Shaping a nanobody against a toxin-antitoxin translational repressor

The starting design is a 125-residue nanobody modelled against the cytotoxic translational repressor of a toxin-antitoxin stability system from unclassified Candidatus Omnitrophota.

Target sequence: MKRLAASKHFQKQLKKLPRKDQEKALHVLKEFLESLKAGTIAQGFGFKKLNGDKYEIRVDIRKRIVMKTDGGTLVCHVIGDHDEVKRYLRSYRNK

Starting design: QVQLVESGGGSVQAGGSLRLSCAASGTKYPLIVMGWFRQAPGKEREGVAALATLSGATYYADSVKGRFTVSLDNAKNTVYLQMNSLKPEDTALYYCAATDGFPDAVLNSKDYDYWGQGTQVTVSA

This is the structural model for those sequences.
């Protein structure tokens, strides 16, 4: 998995965040992609497997990004805090 | 199947202008970057201009800065290249390229998954 993409839902969520938070999320994704291609993932990302085909990284102390595999690609699906991510995992399983 | 369709190429005298268009269709995920590359006879293909769709940031090769402008109509999934003050050295086959993946470098052809067939731009002295 050495490729990142973003769903329509994720892009809409990102654009609604304050500019500073958008820039932080994009910066974390850029660094995460670099680590994926280098073959080592630093512990600071909080990278972990969730349920099924879903994975998570942290953006900051509260926000994380949930990704889903699609072939060789990790697709960003949601950004949010713990409760927002939990709601997504229950409610938006096709996104 | 993602398809990129370029248009707007042609012949023009030095100092003239052309506007290239590239319409994207068939995307599974929204495109992250759209850009323009060119290849002159006997030369390597080079990046010309690109636009990151999330931030709106634009990127240009040094040889075209101040003369070319890349822009996006998000509703139509169409990227444009406005080429002003054209020079004979701008003569090349121009390709639209795009990716729905996050790239390492926006003007690096290796980061683009989808390519158009190219449209010829010829600038005569």
């Amino acid at each position: 998995m050495k490729r990142l993409a973003a769903s329509k839902h994720f892009q809409k969520q990102l654009k609604k965040l304050p500019r500073k938070d958008q820039e932080k999320a994009l910066h974390v994704l850029k660094e995460f992609l670099e680590s994926l291609k280098a073959g080592t993932i630093a512990q600071g990302f909080g990278f972990k497997k969730l349920n099924g085909d879903k994975y998570e990284i942290r953006v900051d102390i509260r926000k994380r990004i949930v990704m889903k595999t699609d072939g060789g690609t990790l697709v960003c699906h949601v950004i949010g805090d713990h409760d927002e991510v939990k709601r997504y995992l229950r409610s938006y399983r096709n996104k | 199947q993602v398809q990129l369709v370029e248009s707007g190429g042609g012949s023009v005298q030095a100092g003239g202008s052309l506007r290239l268009s590239c319409a994207a269709s068939g995307t599974k995920y929204p495109l992250i970057v759209m850009g323009w590359f060119r290849q002159a006879p006997g030369k390597e293909r080079e990046g010309v201009a690109a636009l990151a769709t999330l931030s709106g940031a634009t990127y240009y090769a040094d040889s075209v800065k101040g003369r070319f402008t890349v822009s996006l109509d998000n509703a139509k999934n169409t990227v444009y290249l406005q080429m002003n003050s054209l020079k004979p050295e701008d003569t090349a086959l121009y390709y639209c390229a795009a990716t729905d993946g996050f790239p390492d470098a926006v003007l690096n052809s290796k980061d683009y998954d989808y390519w158009g067939q190219g449209t010829q731009v010829t600038v005569s002295a």

All structures and changes in binding described here are computed predictions, not observations. Numbering runs sequentially along each chain. Substitutions are always in the binder, and the residues they touch belong to the target.

All three binding loops take part. CDR1 meets target Asp70 and the stretch from Ser7 to Gln11, while CDR2 rests on target helices at Gln11, Leu14 and Leu26. CDR3 pairs the backbone of its Phe102 with the target strand at Leu4, and its aspartates form salt bridges with target Arg3 and Lys37. Each mutant is built on and compared with the template, meaning the best design so far.

The first mutant combines Tyr29Phe, Pro30Leu, Leu54Phe and Asp113Glu. Tyr29 hydrogen-bonds to target Asp70, Pro30 and Leu54 touch Gln11, and Asp113 pairs with Arg3. It underperforms badly in silico, with no reliable placement on the target. The missing tyrosine hydroxyl or the added bulk could be responsible.

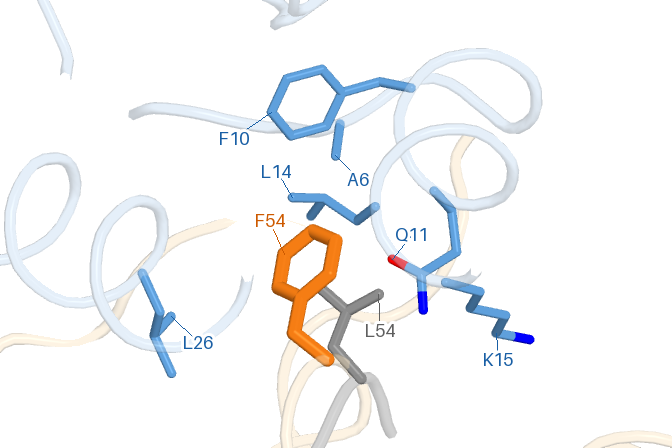
Leu54Phe near target Gln11, Leu14 and Leu26, with the old side chain gray, the new one orange and target residues blue. In every panel, a dashed line is a polar contact in that particular model; the discussion ignores those that don't recur across predictions.

Pro30Ala replaces a proline lying against target Ser7, Lys8 and Gln11. This mutant outperforms the template in silico and takes its place. Ala30 makes a backbone-to-backbone hydrogen bond with target Ala6, and binder Thr27 gains hydrogen bonds to Lys8. Alanine has the backbone NH that proline lacks, which probably helps the loop pair with the target strand.

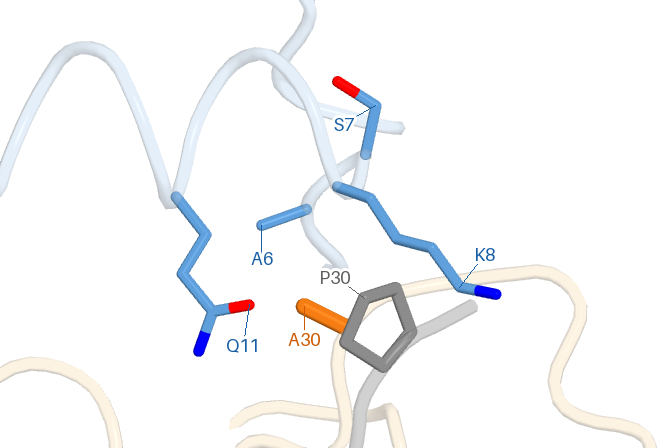
Pro30Ala beside target Ala6, Ser7, Lys8 and Gln11.

Next come Tyr29Arg, Leu31Arg and Phe102His. Tyr29 contacts target Asp70 and Val75, Leu31 grazes Gln11, and Phe102 covers Leu4 and Ala5. In silico the mutant greatly underperforms, and its position is uncertain. Extra positive charge near target Lys8 and a polar ring on a nonpolar patch are plausible causes.

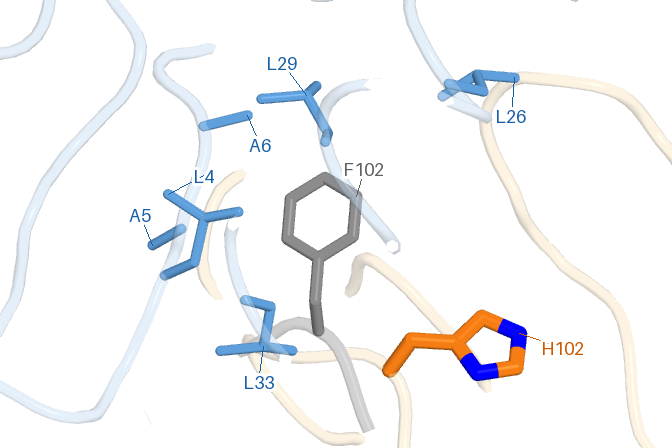
Phe102His, laid onto the template's pose, near target Leu4, Ala5 and Leu29.

Thr27Asp, Asp100Glu, Gly101Tyr and Phe102Leu alter, respectively, a partner of target Lys8, a salt bridge to Arg3, a glycine skimming Arg3, and the ring on Leu4. The combination underperforms in silico. Asp27 pairs with Lys8 and Tyr101 adds packing, but Glu100 loses the Arg3 bridge and Leu102 shifts its packing to Leu33. The losses apparently outweigh the gains.

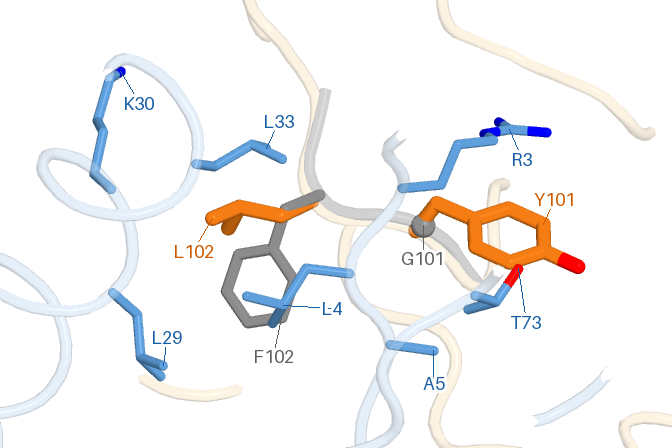
Phe102Leu and Gly101Tyr with target Arg3, Leu4, Leu33 and Thr73.

Ala30Ser, Thr53Gln and Leu54Ser change the residue paired with target Ala6, a threonine brushing Gln11 and Lys15, and the leucine against Leu14 and Leu26. The result underperforms by a wide margin in silico. No dependable complex emerges, though serine at 54 may be too small to cover the target's leucines.

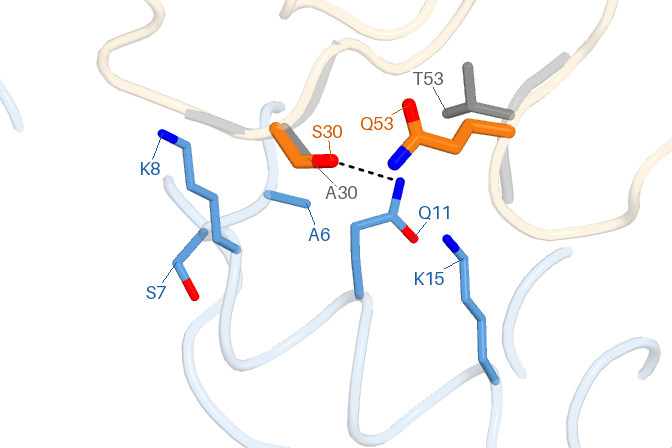
Ala30Ser and Thr53Gln near target Ala6, Gln11 and Lys15.

Asp104Leu replaces an aspartate salt-bridged to target Lys37. Mutant and template are about level in silico, so the template stays. Leu104 lies against Leu33 and Lys37, suggesting that nonpolar contact makes up for the lost charge pair.

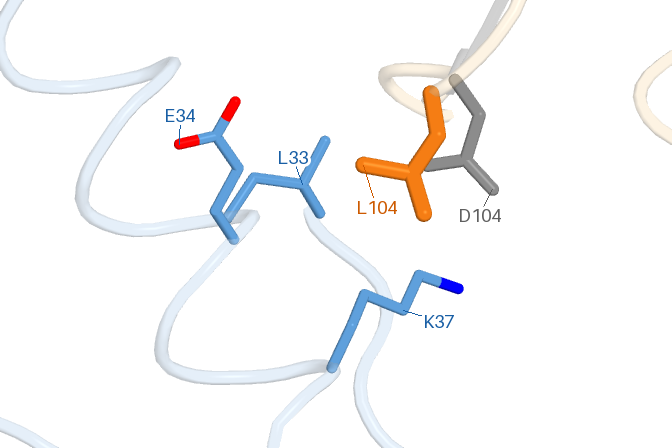
Asp104Leu beside target Leu33, Glu34 and Lys37.

Tyr29Trp, Thr53Ser and Phe102Tyr involve the tyrosine bonded to target Asp70, the threonine near Gln11, and the ring over Leu4 and Ala5. This mutant underperforms severely in silico and cannot be placed with confidence. Either aromatic site may be sensitive to ring size and polarity.

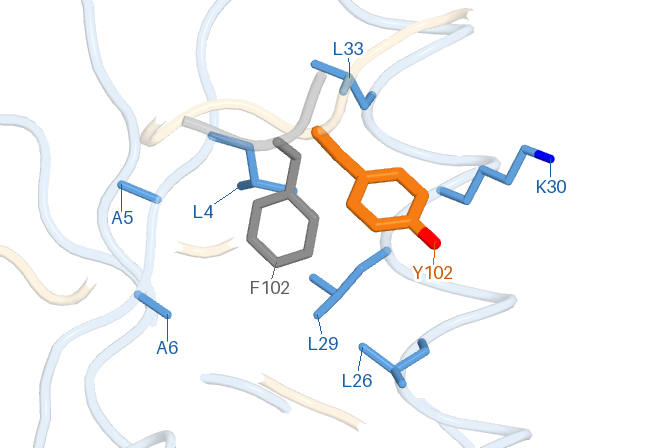
Phe102Tyr near target Leu4, Ala5, Leu29 and Leu33.

Asp104Leu returns with Pro103Ile and Asp111Glu. In this template only Asp104 of the three has a steady partner, target Lys37. The trio outperforms in silico and is carried forward. Leu104 now rests on Lys30, Leu33 and Glu34, Ile103 grazes Leu33, and Glu111 makes no lasting contact. Removing the proline may let the loop settle along the helix, but no single substitution can take the credit.

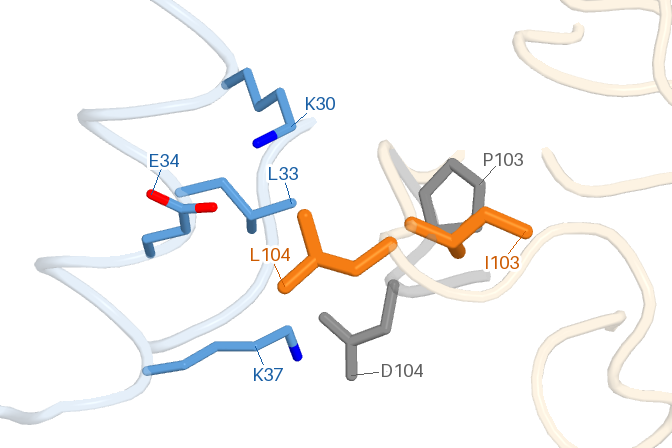
Asp104Leu and Pro103Ile beside target Lys30, Leu33, Glu34 and Lys37.

Tyr29Lys, Thr53Ser and Phe102Met replace the tyrosine on target Asp70 and Val75, the threonine near Gln11, and a ring that now spans Leu4, Ala5, Ala6 and Leu29. In silico they underperform heavily. Lys29 bridges to Asp70 and Ser53 gains hydrogen bonds, but binder Lys28 loses its own Asp70 bridge and Met102 misses both alanines. The new charge pair seems merely to replace an old one while packing shrinks.

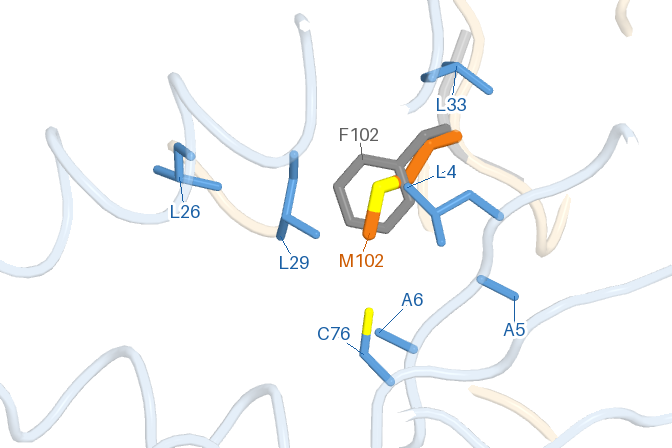
Phe102Met with target Leu4, Ala5, Ala6 and Leu29.

Lys110Ala changes a lysine with no persistent target partner. It roughly matches the template in silico and is not kept. The alanine also stays clear of the target, which fits the neutral outcome.

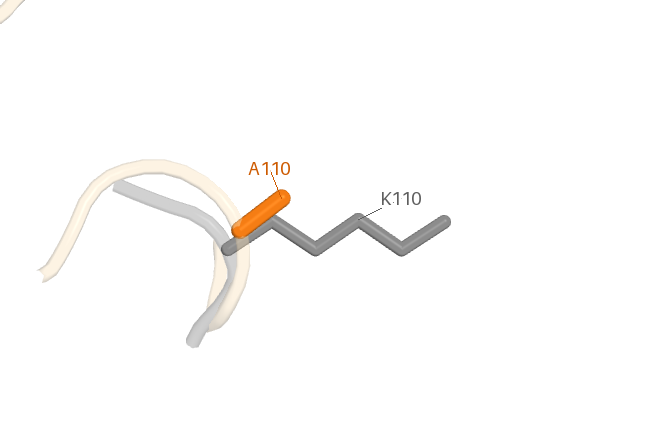
Lys110Ala, with no target residue near enough to draw.

Thr27Arg, Leu54Phe and Phe102Val affect contacts with target Lys8, the Leu14 and Leu26 patch, and the Leu4 strand. The mutant sharply underperforms in silico, leaving no trustworthy pose. Repulsion from Lys8, crowding at 54 and reduced coverage at 102 are all candidates.

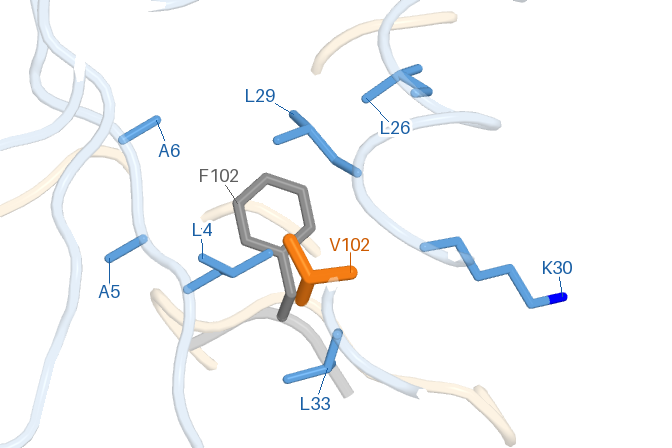
Phe102Val near target Leu4, Ala5, Ala6 and Leu29.

Leu54Thr, Gly101Ala, Val106Pro and Lys110Ala come together. Leu54 lies on target Gln11, Leu14 and Leu26, Gly101 skims Arg3 and Leu4, and the other two lack steady partners. The set outperforms in silico and becomes the template. Thr54 keeps the packing and hydrogen-bonds to Gln11, as binder Thr53 now does, while Ala101 rests on Arg3. Threonine plausibly suits a partly polar site, though Pro106 could also help by stiffening CDR3 away from the interface.

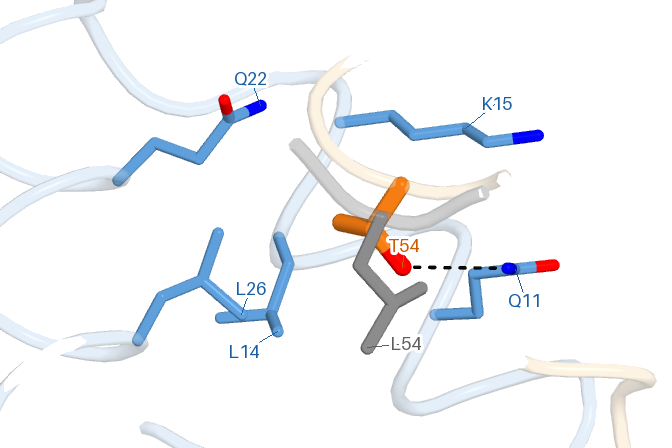
Leu54Thr beside target Gln11, Leu14 and Leu26.

Thr27Val, Thr54Ser, Ala101Arg and Ile103Phe replace residues touching target Lys8, Gln11, Arg3 and, lightly, Leu33. In silico this mutant underperforms by a large margin, and its pose is unresolved. An arginine facing Arg3, or the loss of the Thr54 methyl group, might be to blame.

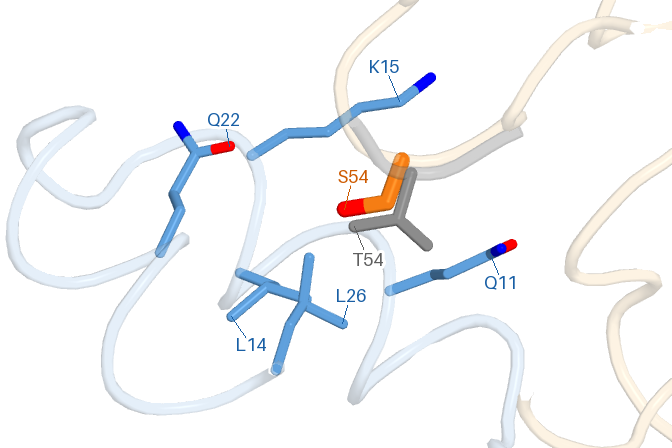
Thr54Ser near target Gln11, Leu14 and Leu26.

Leu31Arg, Ser55Thr, Asp100Ile and Leu104Glu follow. Leu31 and Ser55 only brush the target, whereas Asp100 pairs with Arg3 and Leu104 lines the helix from Lys30 to Lys37. The mutant greatly underperforms in silico. Arg31 approaches target Lys8, Glu104 approaches target Glu34, and Ile100 trades the Arg3 bridge for contact with Ala5, all pointing to poorer electrostatics.

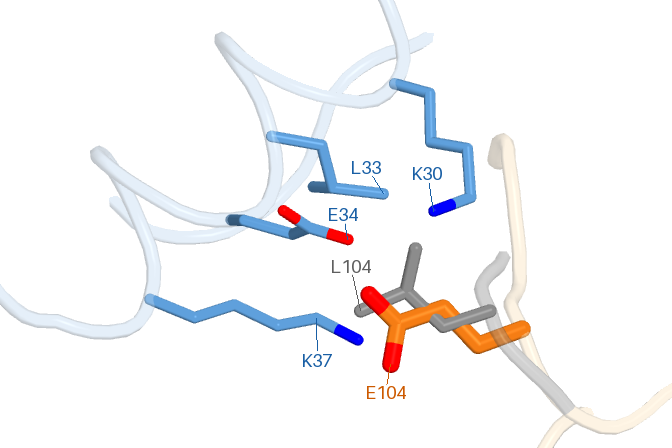
Leu104Glu beside target Lys30, Leu33, Glu34 and Lys37.

Lys28Trp, Asp100Asn, Phe102Val and Asp113Asn alter the lysine paired with target Asp70, the ring on Leu4, and both aspartates paired with Arg3. Together they underperform badly in silico. These salt bridges all vanish, though Asn100 hydrogen-bonds to Arg3, and Val102 no longer reaches Ala5, Ala6 or Leu29. Lost charge pairing and lost packing probably both contribute.

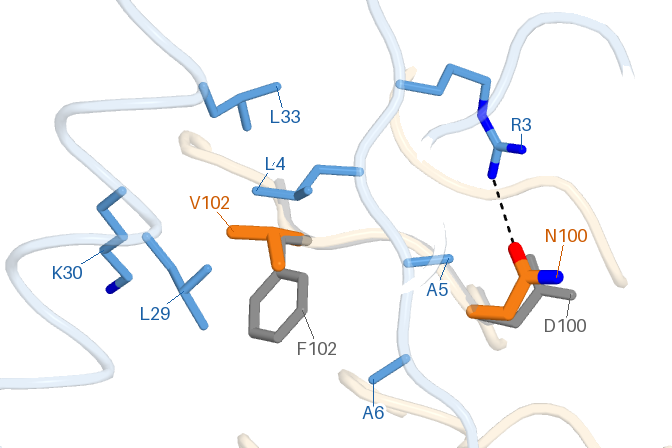
Phe102Val and Asp100Asn with target Arg3, Leu4, Leu29 and Leu33.

Lys28His, Thr54Tyr and Asp100Phe change the partners of target Asp70, Gln11 and Arg3. In silico the mutant underperforms severely. His28 and Phe100 make only glancing contact, and Tyr54 covers Leu14 and Leu26 without bonding to Gln11. The rings appear to be poor replacements for these polar interactions.

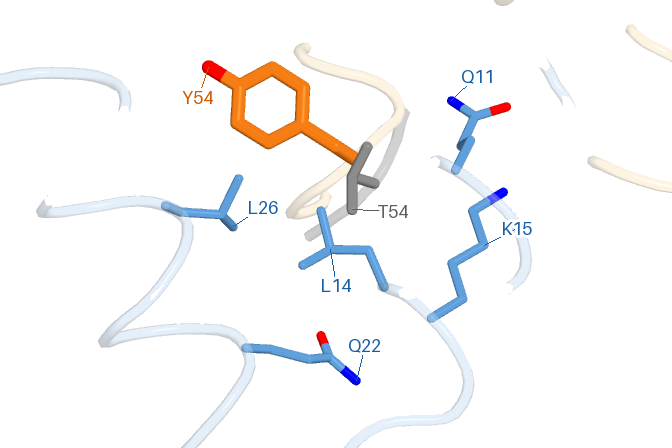
Thr54Tyr near target Gln11, Leu14 and Leu26.

Thr27Tyr replaces a threonine that hydrogen-bonds to target Lys8 through both backbone and side chain. It performs about equally in silico, and the threonine stays. Tyr27 keeps the backbone bond and leans on Lys8, which may offset the lost side-chain bond.

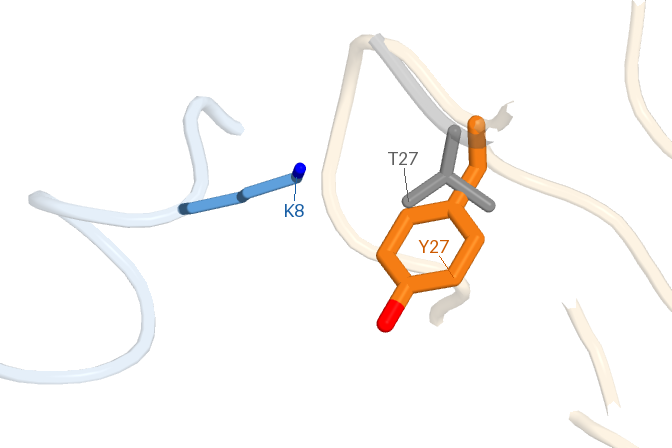
Thr27Tyr beside target Lys8.

Tyr29Ile, Thr53Ser and Phe102Met involve residues bonded to target Asp70, Gln11 and Leu4. The combination underperforms heavily in silico. Ser53 holds its bond, but Met102 covers less of the strand, Ile29 and binder Lys28 lose Asp70, and binder Ala30 loses its pairing with Ala6. Tyr29 may therefore help position all of CDR1.

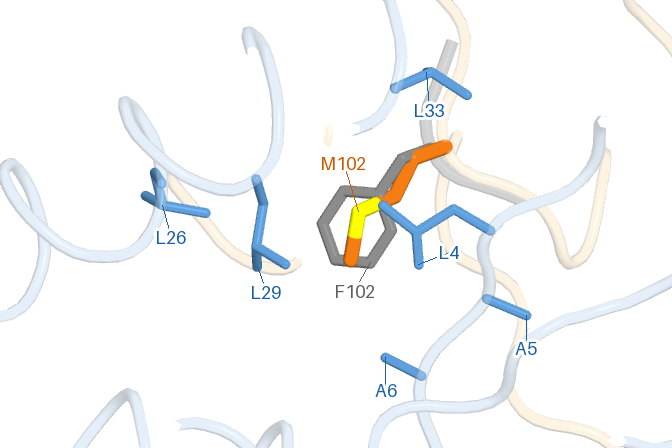
Phe102Met near target Leu4, Ala5, Ala6 and Leu29.

Phe102Leu alone replaces the ring spanning target Leu4, Ala5, Ala6 and Leu29. It underperforms the template in silico. Leucine keeps the backbone bond and touches Leu4 and Leu29 but misses the alanines, suggesting that the ring's breadth matters as well as its nonpolar character.

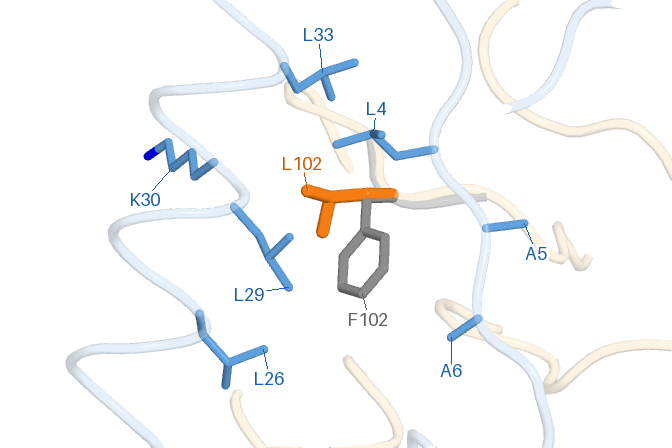
Phe102Leu with target Leu4, Ala5, Ala6 and Leu29.

The best design overall carries Pro30Ala, Leu54Thr, Gly101Ala, Pro103Ile, Asp104Leu, Val106Pro, Lys110Ala and Asp111Glu. In silico it far outperforms the start, and its interface is predicted with confidence.

Final design: QVQLVESGGGSVQAGGSLRLSCAASGTKYALIVMGWFRQAPGKEREGVAALATTSGATYYADSVKGRFTVSLDNAKNTVYLQMNSLKPEDTALYYCAATDAFILAPLNSAEYDYWGQGTQVTVSA

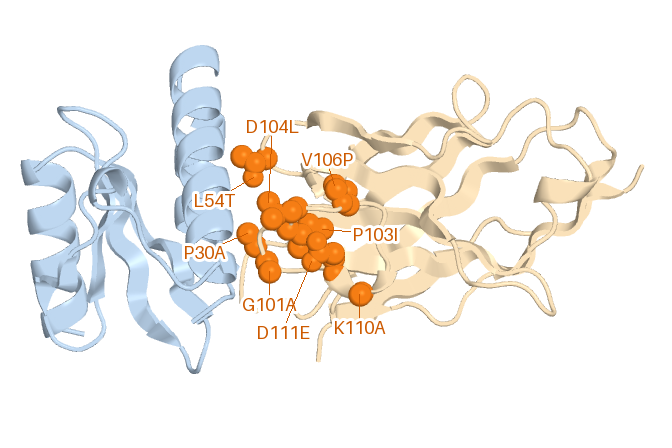
The final complex, with the target pale blue, the binder pale orange and side chains that differ from the start as orange spheres.

The predictions favor a binder that pairs its backbone with the target strand from Leu4 to Ala6, using alanine rather than proline at 30 and a broad, nonpolar phenylalanine at 102. Around that core they favor Lys28 and Tyr29 facing target Asp70, and aspartates at 100 and 113 facing target Arg3. Threonine at 54 suits the mixed surface of target Gln11, Leu14 and Leu26, and leucine at 104 fits the helix around target Leu33. These surrounding preferences rest mostly on combined substitutions, while positions 27 and 110 tolerate the single changes tried. The predictions argue against shrinking the ring at 102, replacing Tyr29, putting serine or a large ring at 54, giving up the salt bridges to target Arg3 and Asp70, and placing like charges beside target Lys8 or Glu34.